# Tuning a minibinder against a TetR-family regulator

The target is a TetR-family transcriptional regulator from *Aerosticca soli*, and the binder is a helical miniprotein of 63 residues.

Target sequence: MVATEGSRRSLILRRAARLFSEHGYDRTTIREIAQAVGMQSGSLFYHFPTKDHILAAIITDSMAWGLSIAEASVAQARTPRGRFHALLHGHLRALLDEDSLHAHRVSIREWNHLPRPLREPIERLADAYRALWWQVMDELEGARLLQVSKDVFYHFCIGGLNWTAWWCSDRSPAAIERLAQDYLALLLPDDGH

Starting binder: MVSIKELRRRPLKAVFDKDEKAARELIKELYKQLEDPDLSESDRRKVNFMIGFLNDYLEFYGR

The predicted pose of the binder on its target:
């Protein structure tokens, strides 16, 4: 089976995220990651000079993927409620995807280990994601669907969404859709129901 | 059982009023609802969501 450069990079990052998450960042070596993907350590080094570069790439790719999903889904929706539904669904899909969950766990634990230059691109993605939320919340506000400030509503949403990773073991597409529908009904209820 | 309207209104009111005591008491009520074997799966998802919101509020503003 022939792997392309992009396909190989993706495999490296997925396997590294799993190793970091399950075995610990400090205990996982570049040699072990190379072995897990069938590469020589020197070949891996040309792609990622340090373990920190691998970690930064894992987080960046996961966040970029989540942002891309959310942007595409929001762009396809025709109403403020539909665009908000897309945000909820996209957040849950990104959060609960098995590979993304590994990246998320490692990110939380190891963020402070990343040198500032490696963190800056990740921070720009986080800013872009927040900006997408604010775009949709501006529309909800204009449609008079918000009963609290956008800041409070954002924390309301994010807190409830992120908690899902702690209690929900069913990560199937059907389960994600059920979560998104129920959360939407809770957060933006239909008139007086 | 808490209606969708109350399940949304009560947590928001506790946070808006900055009433940490009310928030903590509401979390206890919500966990008690999860113990009900007749609670629908849809309602379980909504109750868990509100627990998450309240926990996040308490961690950010509470001490």
């Amino acid at each position: 089976m022939v792997a392309t450069e992009g396909s190989r990079r993706s495999l490296i990052l997925r396997r590294a995220a799993r190793l970091f998450s399950e075995h610990g960042y400090d205990r996982t070596t570049i040699r072990e990651i190379a072995q897990a993907v069938g590469m020589q350590s020197g070949s891996l080094f040309y792609h990622f000079p340090t373990k920190d570069h691998i970690l930064a790439a894992i987080i960046t790719d996961s966040m970029a993927w989540g942002l891309s999903i959310a942007e595409a889904s929001v762009a396809q929706a025709r109403t403020p409620r539909g665009r908000f539904h897309a945000l909820l669904h996209g957040h849950l899909r990104a959060l609960l995807d098995e590979d993304s969950l590994h990246a998320h766990r490692v990110s939380i634990r190891e963020w402070n280990h990343l040198p500032r230059p490696l963190r800056e691109p990740i921070e720009r993605l986080a800013d872009a994601y927040r900006a997408l939320w604010w775009q949709v919340m501006d529309e909800l506000e204009g449609a008079r669907l918000l009963q609290v400030s956008k800041d409070v509503f954002y924390h309301f949403c994010i807190g409830g969404l992120n908690w899902t990773a702690w209690w929900c073991s069913d990560r199937s597409p059907a389960a994600i859709e059920r979560l998104a529908q129920d959360y939407l009904a809770l957060l933006l209820p239909d008139d007086g129901h | 059982m808490v209606s969708i309207k109350e399940l949304r209104r009560r947590p928001l009111k506790a946070v808006f009023d900055k009433d940490e005591k009310a928030a903590r008491e509401l979390i206890k009520e919500l966990y008690k609802q999860l113990e009900d074997p007749d609670l629908s799966e849809s309602d379980r998802r909504k109750v868990n969501f509100m627990i998450g919101f309240l926990n996040d509020y308490l961690e950010f503003y509470g001490r």

The site is a mostly helical surface near the target's C-terminus. It offers hydrophobic side chains (F156, W163, W167, Y183, L186, L187), two glycines (G159, G160) and the acidic D182, with loops around Q147 and P189 alongside. The binder meets it with helices 1 and 3. All structures and binding effects here are predictions, not measurements.

Each mutant is built on the current lead, the best design so far, and compared with it. Positions up to 63 refer to the binder, and higher numbers to the target.

## 1. N48V

N48, on the binder's helix 3, rests against the target's W167. With valine there, the mutant is expected to be a much weaker binder.

V48 still touches W167, while the binder's R8 and R45 rearrange some contacts. These changes do not clearly explain so large a loss, though valine's β-branched shape is a poor fit for helices and may contribute.

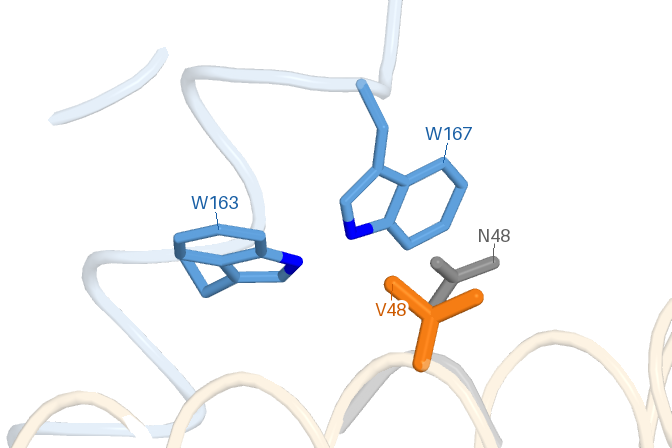
N48V beside the target's W163 and W167, with the old side chain in gray, the new one in orange and target residues in blue. These views use one predicted model apiece and draw its polar contacts as dashes; a bond that most other predictions lack is treated as absent in the text.

## 2. S42Y

S42, on helix 3, forms a hydrogen bond with the target's D182. Tyrosine is expected to make a far weaker binder.

The mutant cannot be placed reliably on the target. Plausibly, a bulky ring does not fit where serine makes its short polar contact.

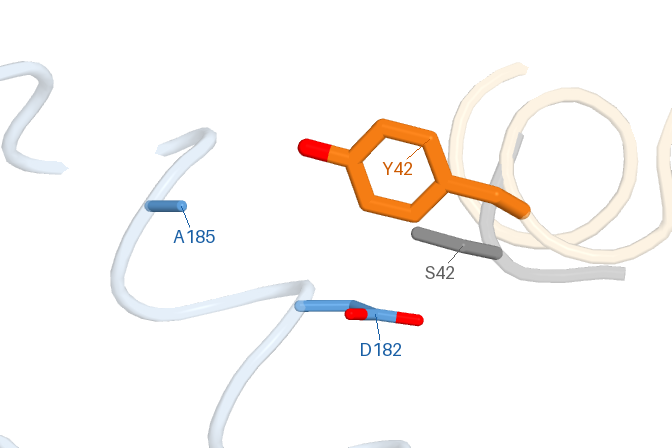
S42Y with the target's D182 and A185.

## 3. L7Y

On helix 1, L7 only grazes the target's L186. The tyrosine mutant is expected to be a weaker binder.

Y7 makes the same glancing contact, so the larger side chain adds no real packing. The contacts leave the loss unexplained.

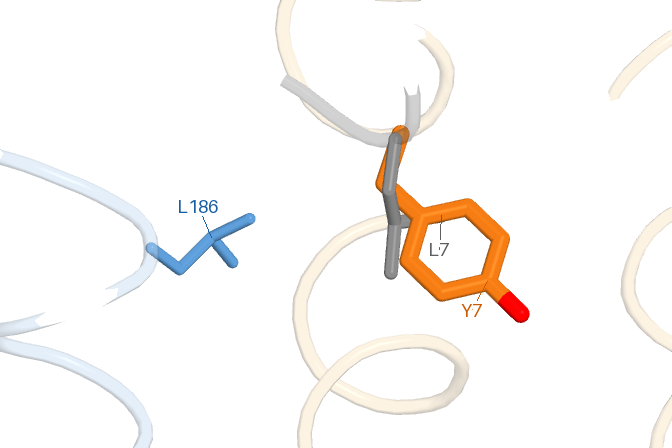
L7Y near the target's L186.

## 4. M50Q

M50, on helix 3, lies against the target's F156 and L186. A weaker binder is expected when glutamine takes its place.

Q50 reaches both residues, so the likely problem is chemistry. Its polar amide gives up favorable contact with water to sit against two greasy side chains.

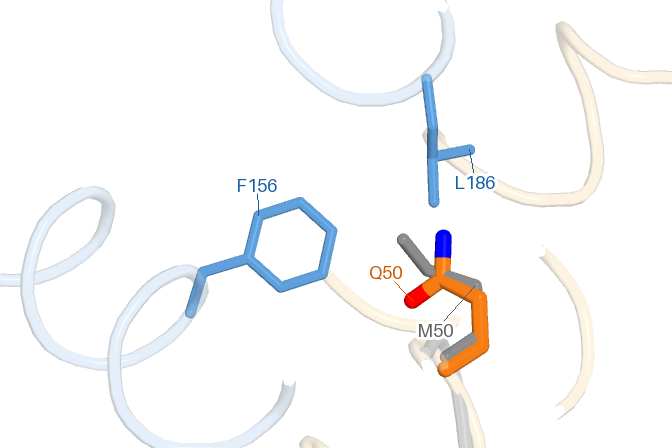
M50Q with the target's F156 and L186.

## 5. F16Q

F16 sits on helix 1 and has no consistent contact with the target. This mutant is expected to be a stronger binder, and it becomes the current lead, carrying F16Q forward.

Q16 settles against the target's V148, in a loop. The gain may come from that contact, from removing a hydrophobic ring that had no partner on the target, or both.

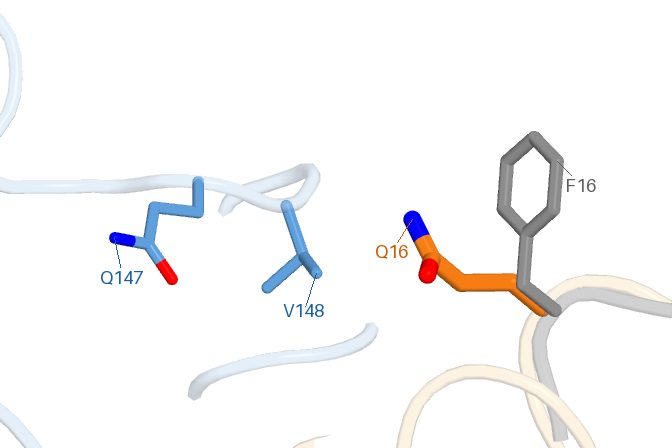
F16Q beside the target's Q147 and V148.

## 6. Y61M

Near the end of helix 3, Y61 hydrogen-bonds to the target's D151 and leans on H155. Methionine leaves predicted binding about the same, and the current lead stays.

M61 keeps neither contact, which suggests that these interactions contribute little overall.

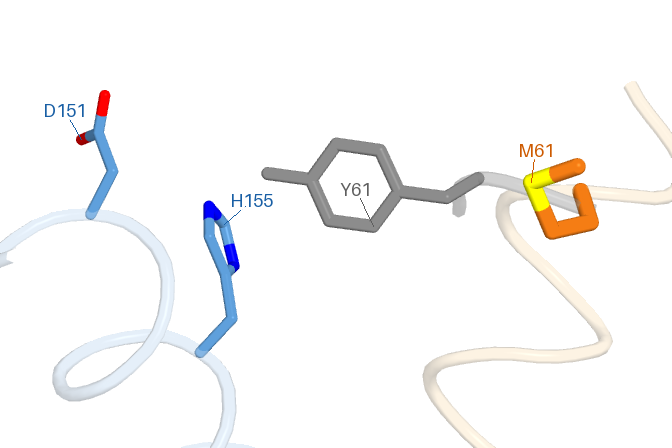
Y61M with the target's D151 and H155.

## 7. R8M

In the current lead, R8 reaches from helix 1 to hydrogen-bond with the target's Q147 and the backbone of L186, and it packs against L186 and P189. The methionine version is expected to be a much weaker binder.

M8 touches F156 and L186 but makes neither hydrogen bond. The binder's M50 also loses F156, and Y61 loses H155. Arginine's polar tip probably anchors helix 1 in a way that hydrophobic contact cannot.

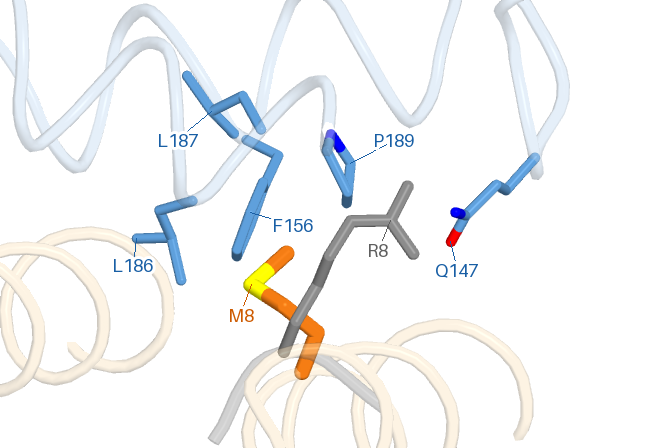
R8M among the target's Q147, F156, L186, L187 and P189.

## 8. K46R + F49V

Both positions are on helix 3. K46 lies along the target's D182 and L186, while F49 fills a pocket formed by F156, C157, G160, L161, Y183, L186 and L187. Together, the mutations are expected to give a far weaker binder.

No dependable bound structure emerges. Valine is probably too small for the pocket, but the pair does not separate its effect from that of K46R.

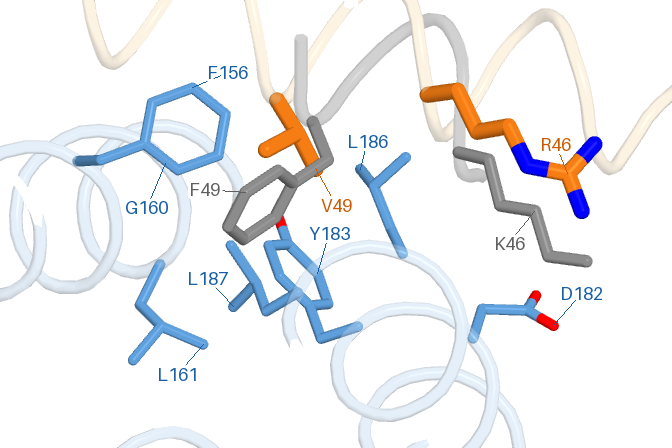
K46R + F49V with the target's F156, G160, L161, D182, Y183, L186 and L187.

## 9. D56Y

D56, on helix 3, hydrogen-bonds to the target's H155 and sits over G159. The mutant is expected to bind about as well as the current lead and is not kept.

Y56 packs against both residues, so ring contact may roughly repay the lost hydrogen bond.

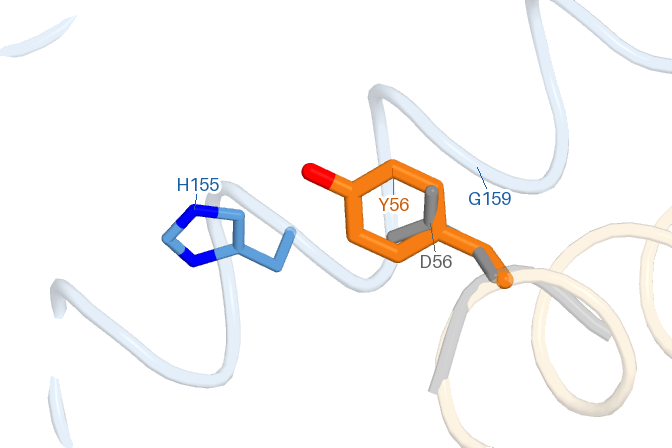
D56Y beside the target's H155 and G159.

## 10. Y31W

From helix 2, Y31 just brushes the target's W163. Tryptophan is expected to make neither a stronger nor a weaker binder, so the current lead keeps tyrosine.

W31 makes fuller contact with W163. Elsewhere, the binder's L12, F49 and M50 lose touch with the target's F156, while V15 picks it up. The gains and losses may cancel.

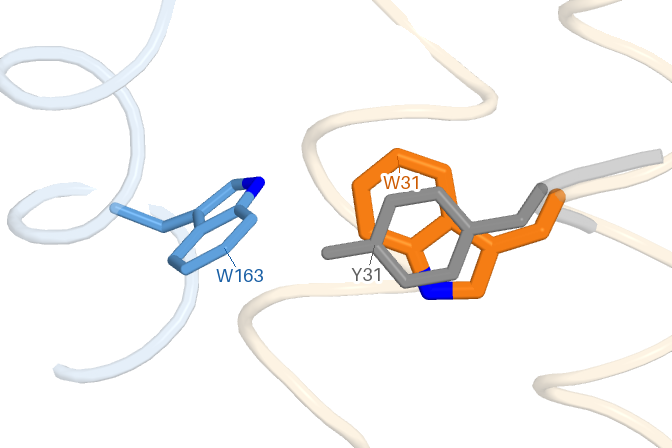
Y31W next to the target's W163.

## 11. R8Y

Tyrosine replaces the helix 1 arginine that hydrogen-bonds to the target's Q147 and L186 backbone. The result is expected to be a weaker binder.

Y8 packs against F156, L186 and L187 and hydrogen-bonds to the backbone of L187, but misses Q147 and P189. Retaining a backbone hydrogen bond may be why tyrosine costs less than methionine.

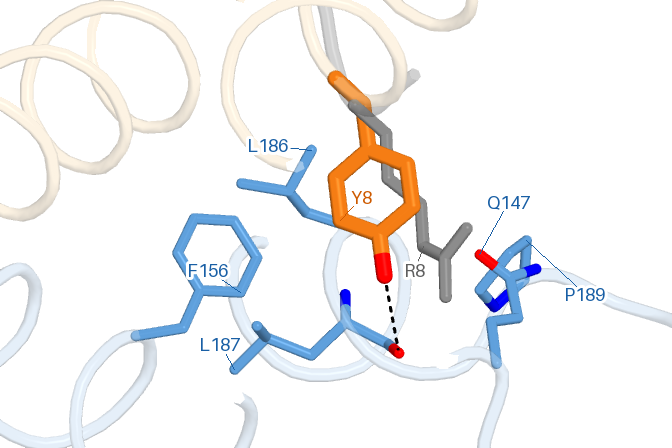
R8Y among the target's Q147, F156, L186, L187 and P189.

## 12. Y61L

Y61, the helix 3 partner of the target's D151 and H155, now becomes leucine. Expected binding is essentially unchanged, and the mutation is set aside.

Like methionine, L61 has no lasting contact with the target, further evidence that this position is peripheral.

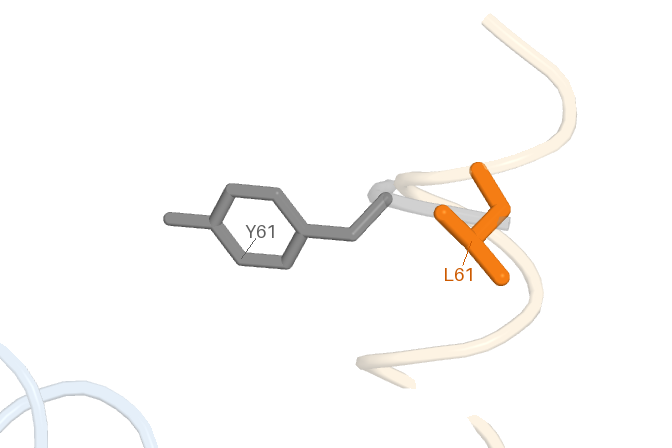
Y61L, with the old binder laid onto the new pose and no target residue close enough to draw.

## 13. K5T + F49I

K5, on helix 1, has no regular partner on the target, whereas F49 occupies the pocket between the target's F156 and Y183. This double mutant is expected to be a weaker binder.

T5 also stays clear of the target. I49 keeps Y183 and L186 but trades the rest of the pocket for W167 and D182. The binder shifts, and its S42 loses the hydrogen bond to D182. Losing the aromatic ring seems the likelier cause, although K5T cannot be excluded.

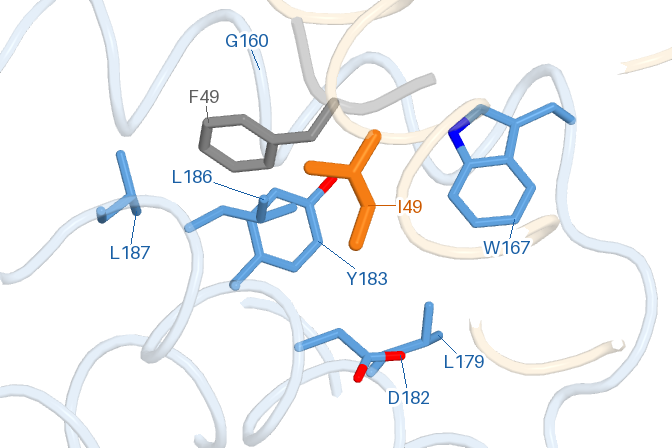
F49I with the target's G160, W167, L179, D182, Y183, L186 and L187.

## 14. M50F + G52R

On helix 3, M50 contacts the target's F156 and L186, and G52 skims G159, G160 and W163. A much weaker binder is expected from this pair.

The bound arrangement becomes too uncertain to read. Both mutations add bulk where the helix runs close to the target, so either or both could cause crowding.

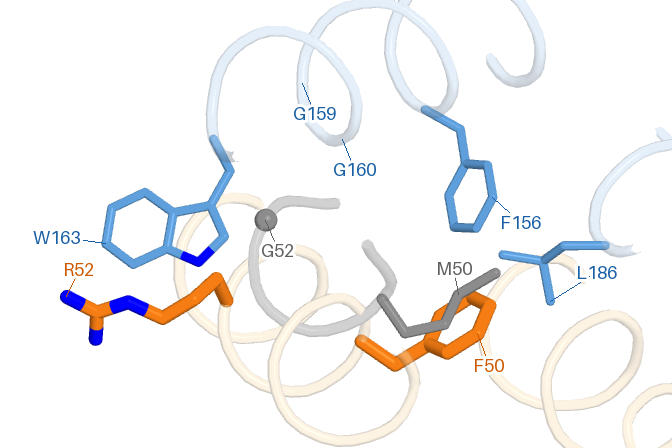
M50F + G52R with the target's F156, G159, G160, W163 and L186.

## 15. F49L

Here F49, the helix 3 residue in the target's hydrophobic pocket, changes alone. The leucine mutant is expected to be a far weaker binder.

L49 retains G160, Y183, L186 and L187 but no longer reaches F156, C157 or L161. Hydrophobicity alone appears insufficient: the pocket seems to need the reach and flat shape of the ring.

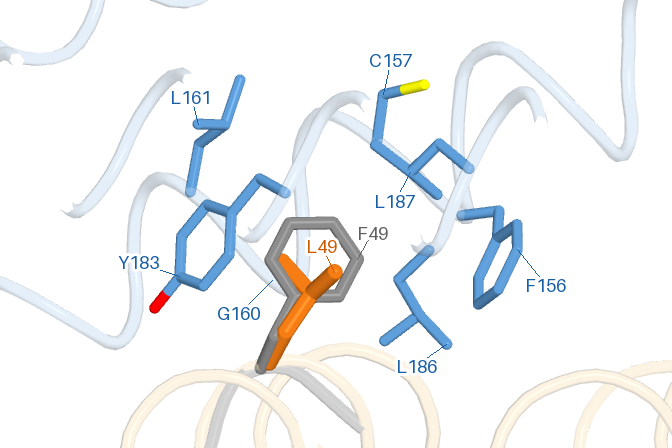
F49L among the target's F156, C157, G160, L161, Y183, L186 and L187.

## 16. M50L + N55L

M50 rests on the target's F156 and L186, while N55, farther along helix 3, makes only faint contact with W163. With leucine at both positions, the mutant is expected to be a stronger binder, and it becomes the current lead.

L50 keeps both partners, and L55 packs against W163. The binder's R45 gains packing with D182, while L7 and R8 lose theirs with L186. Covering the tryptophan with a hydrophobic side chain is a plausible source of the gain, but neither mutation is tested alone.

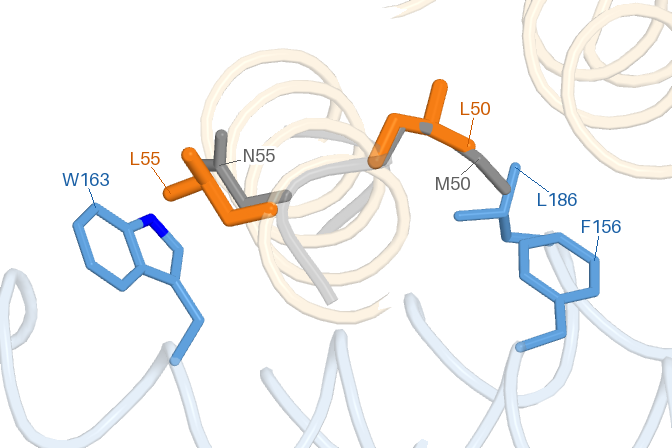
M50L + N55L with the target's F156, W163 and L186.

## The resulting design

The best design overall is F16Q + M50L + N55L. It is expected to be a stronger binder than the start, and its interface is predicted with confidence.

Final binder: MVSIKELRRRPLKAVQDKDEKAARELIKELYKQLEDPDLSESDRRKVNFLIGFLLDYLEFYGR

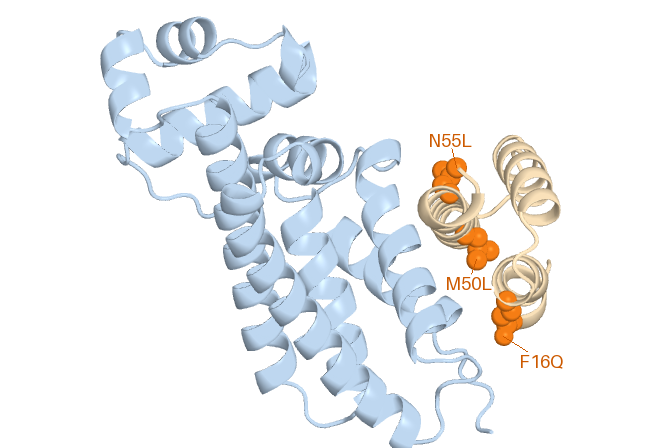
The whole final complex, with the target in pale blue, the binder in pale orange and the side chains of F16Q, M50L and N55L as orange spheres.

## What this target wants

The predictions favor a hydrophobic center on the binder's helix 3. Phenylalanine at 49 fills the target's pocket, and every mutant lacking it fares worse. Position 50 suits a nonpolar side chain against F156 and L186, and leucine there is favored in combination with leucine at 55, over W163.

Around that center, they favor polar anchors. Arginine at 8 hydrogen-bonds to the target's backbone around L186, and a small serine at 42 engages D182. The binder's R45 adds a salt bridge to D182, though it is never varied. Asparagine is preferred to valine at 48, glutamine to phenylalanine at 16, and leucine to tyrosine at 7. Positions 31, 56 and 61 tolerate the substitutions tried, without benefit.

The predictions argue against shrinking F49, replacing R8, putting a polar amide at 50, or adding bulk at 42 or at 50 and 52 together.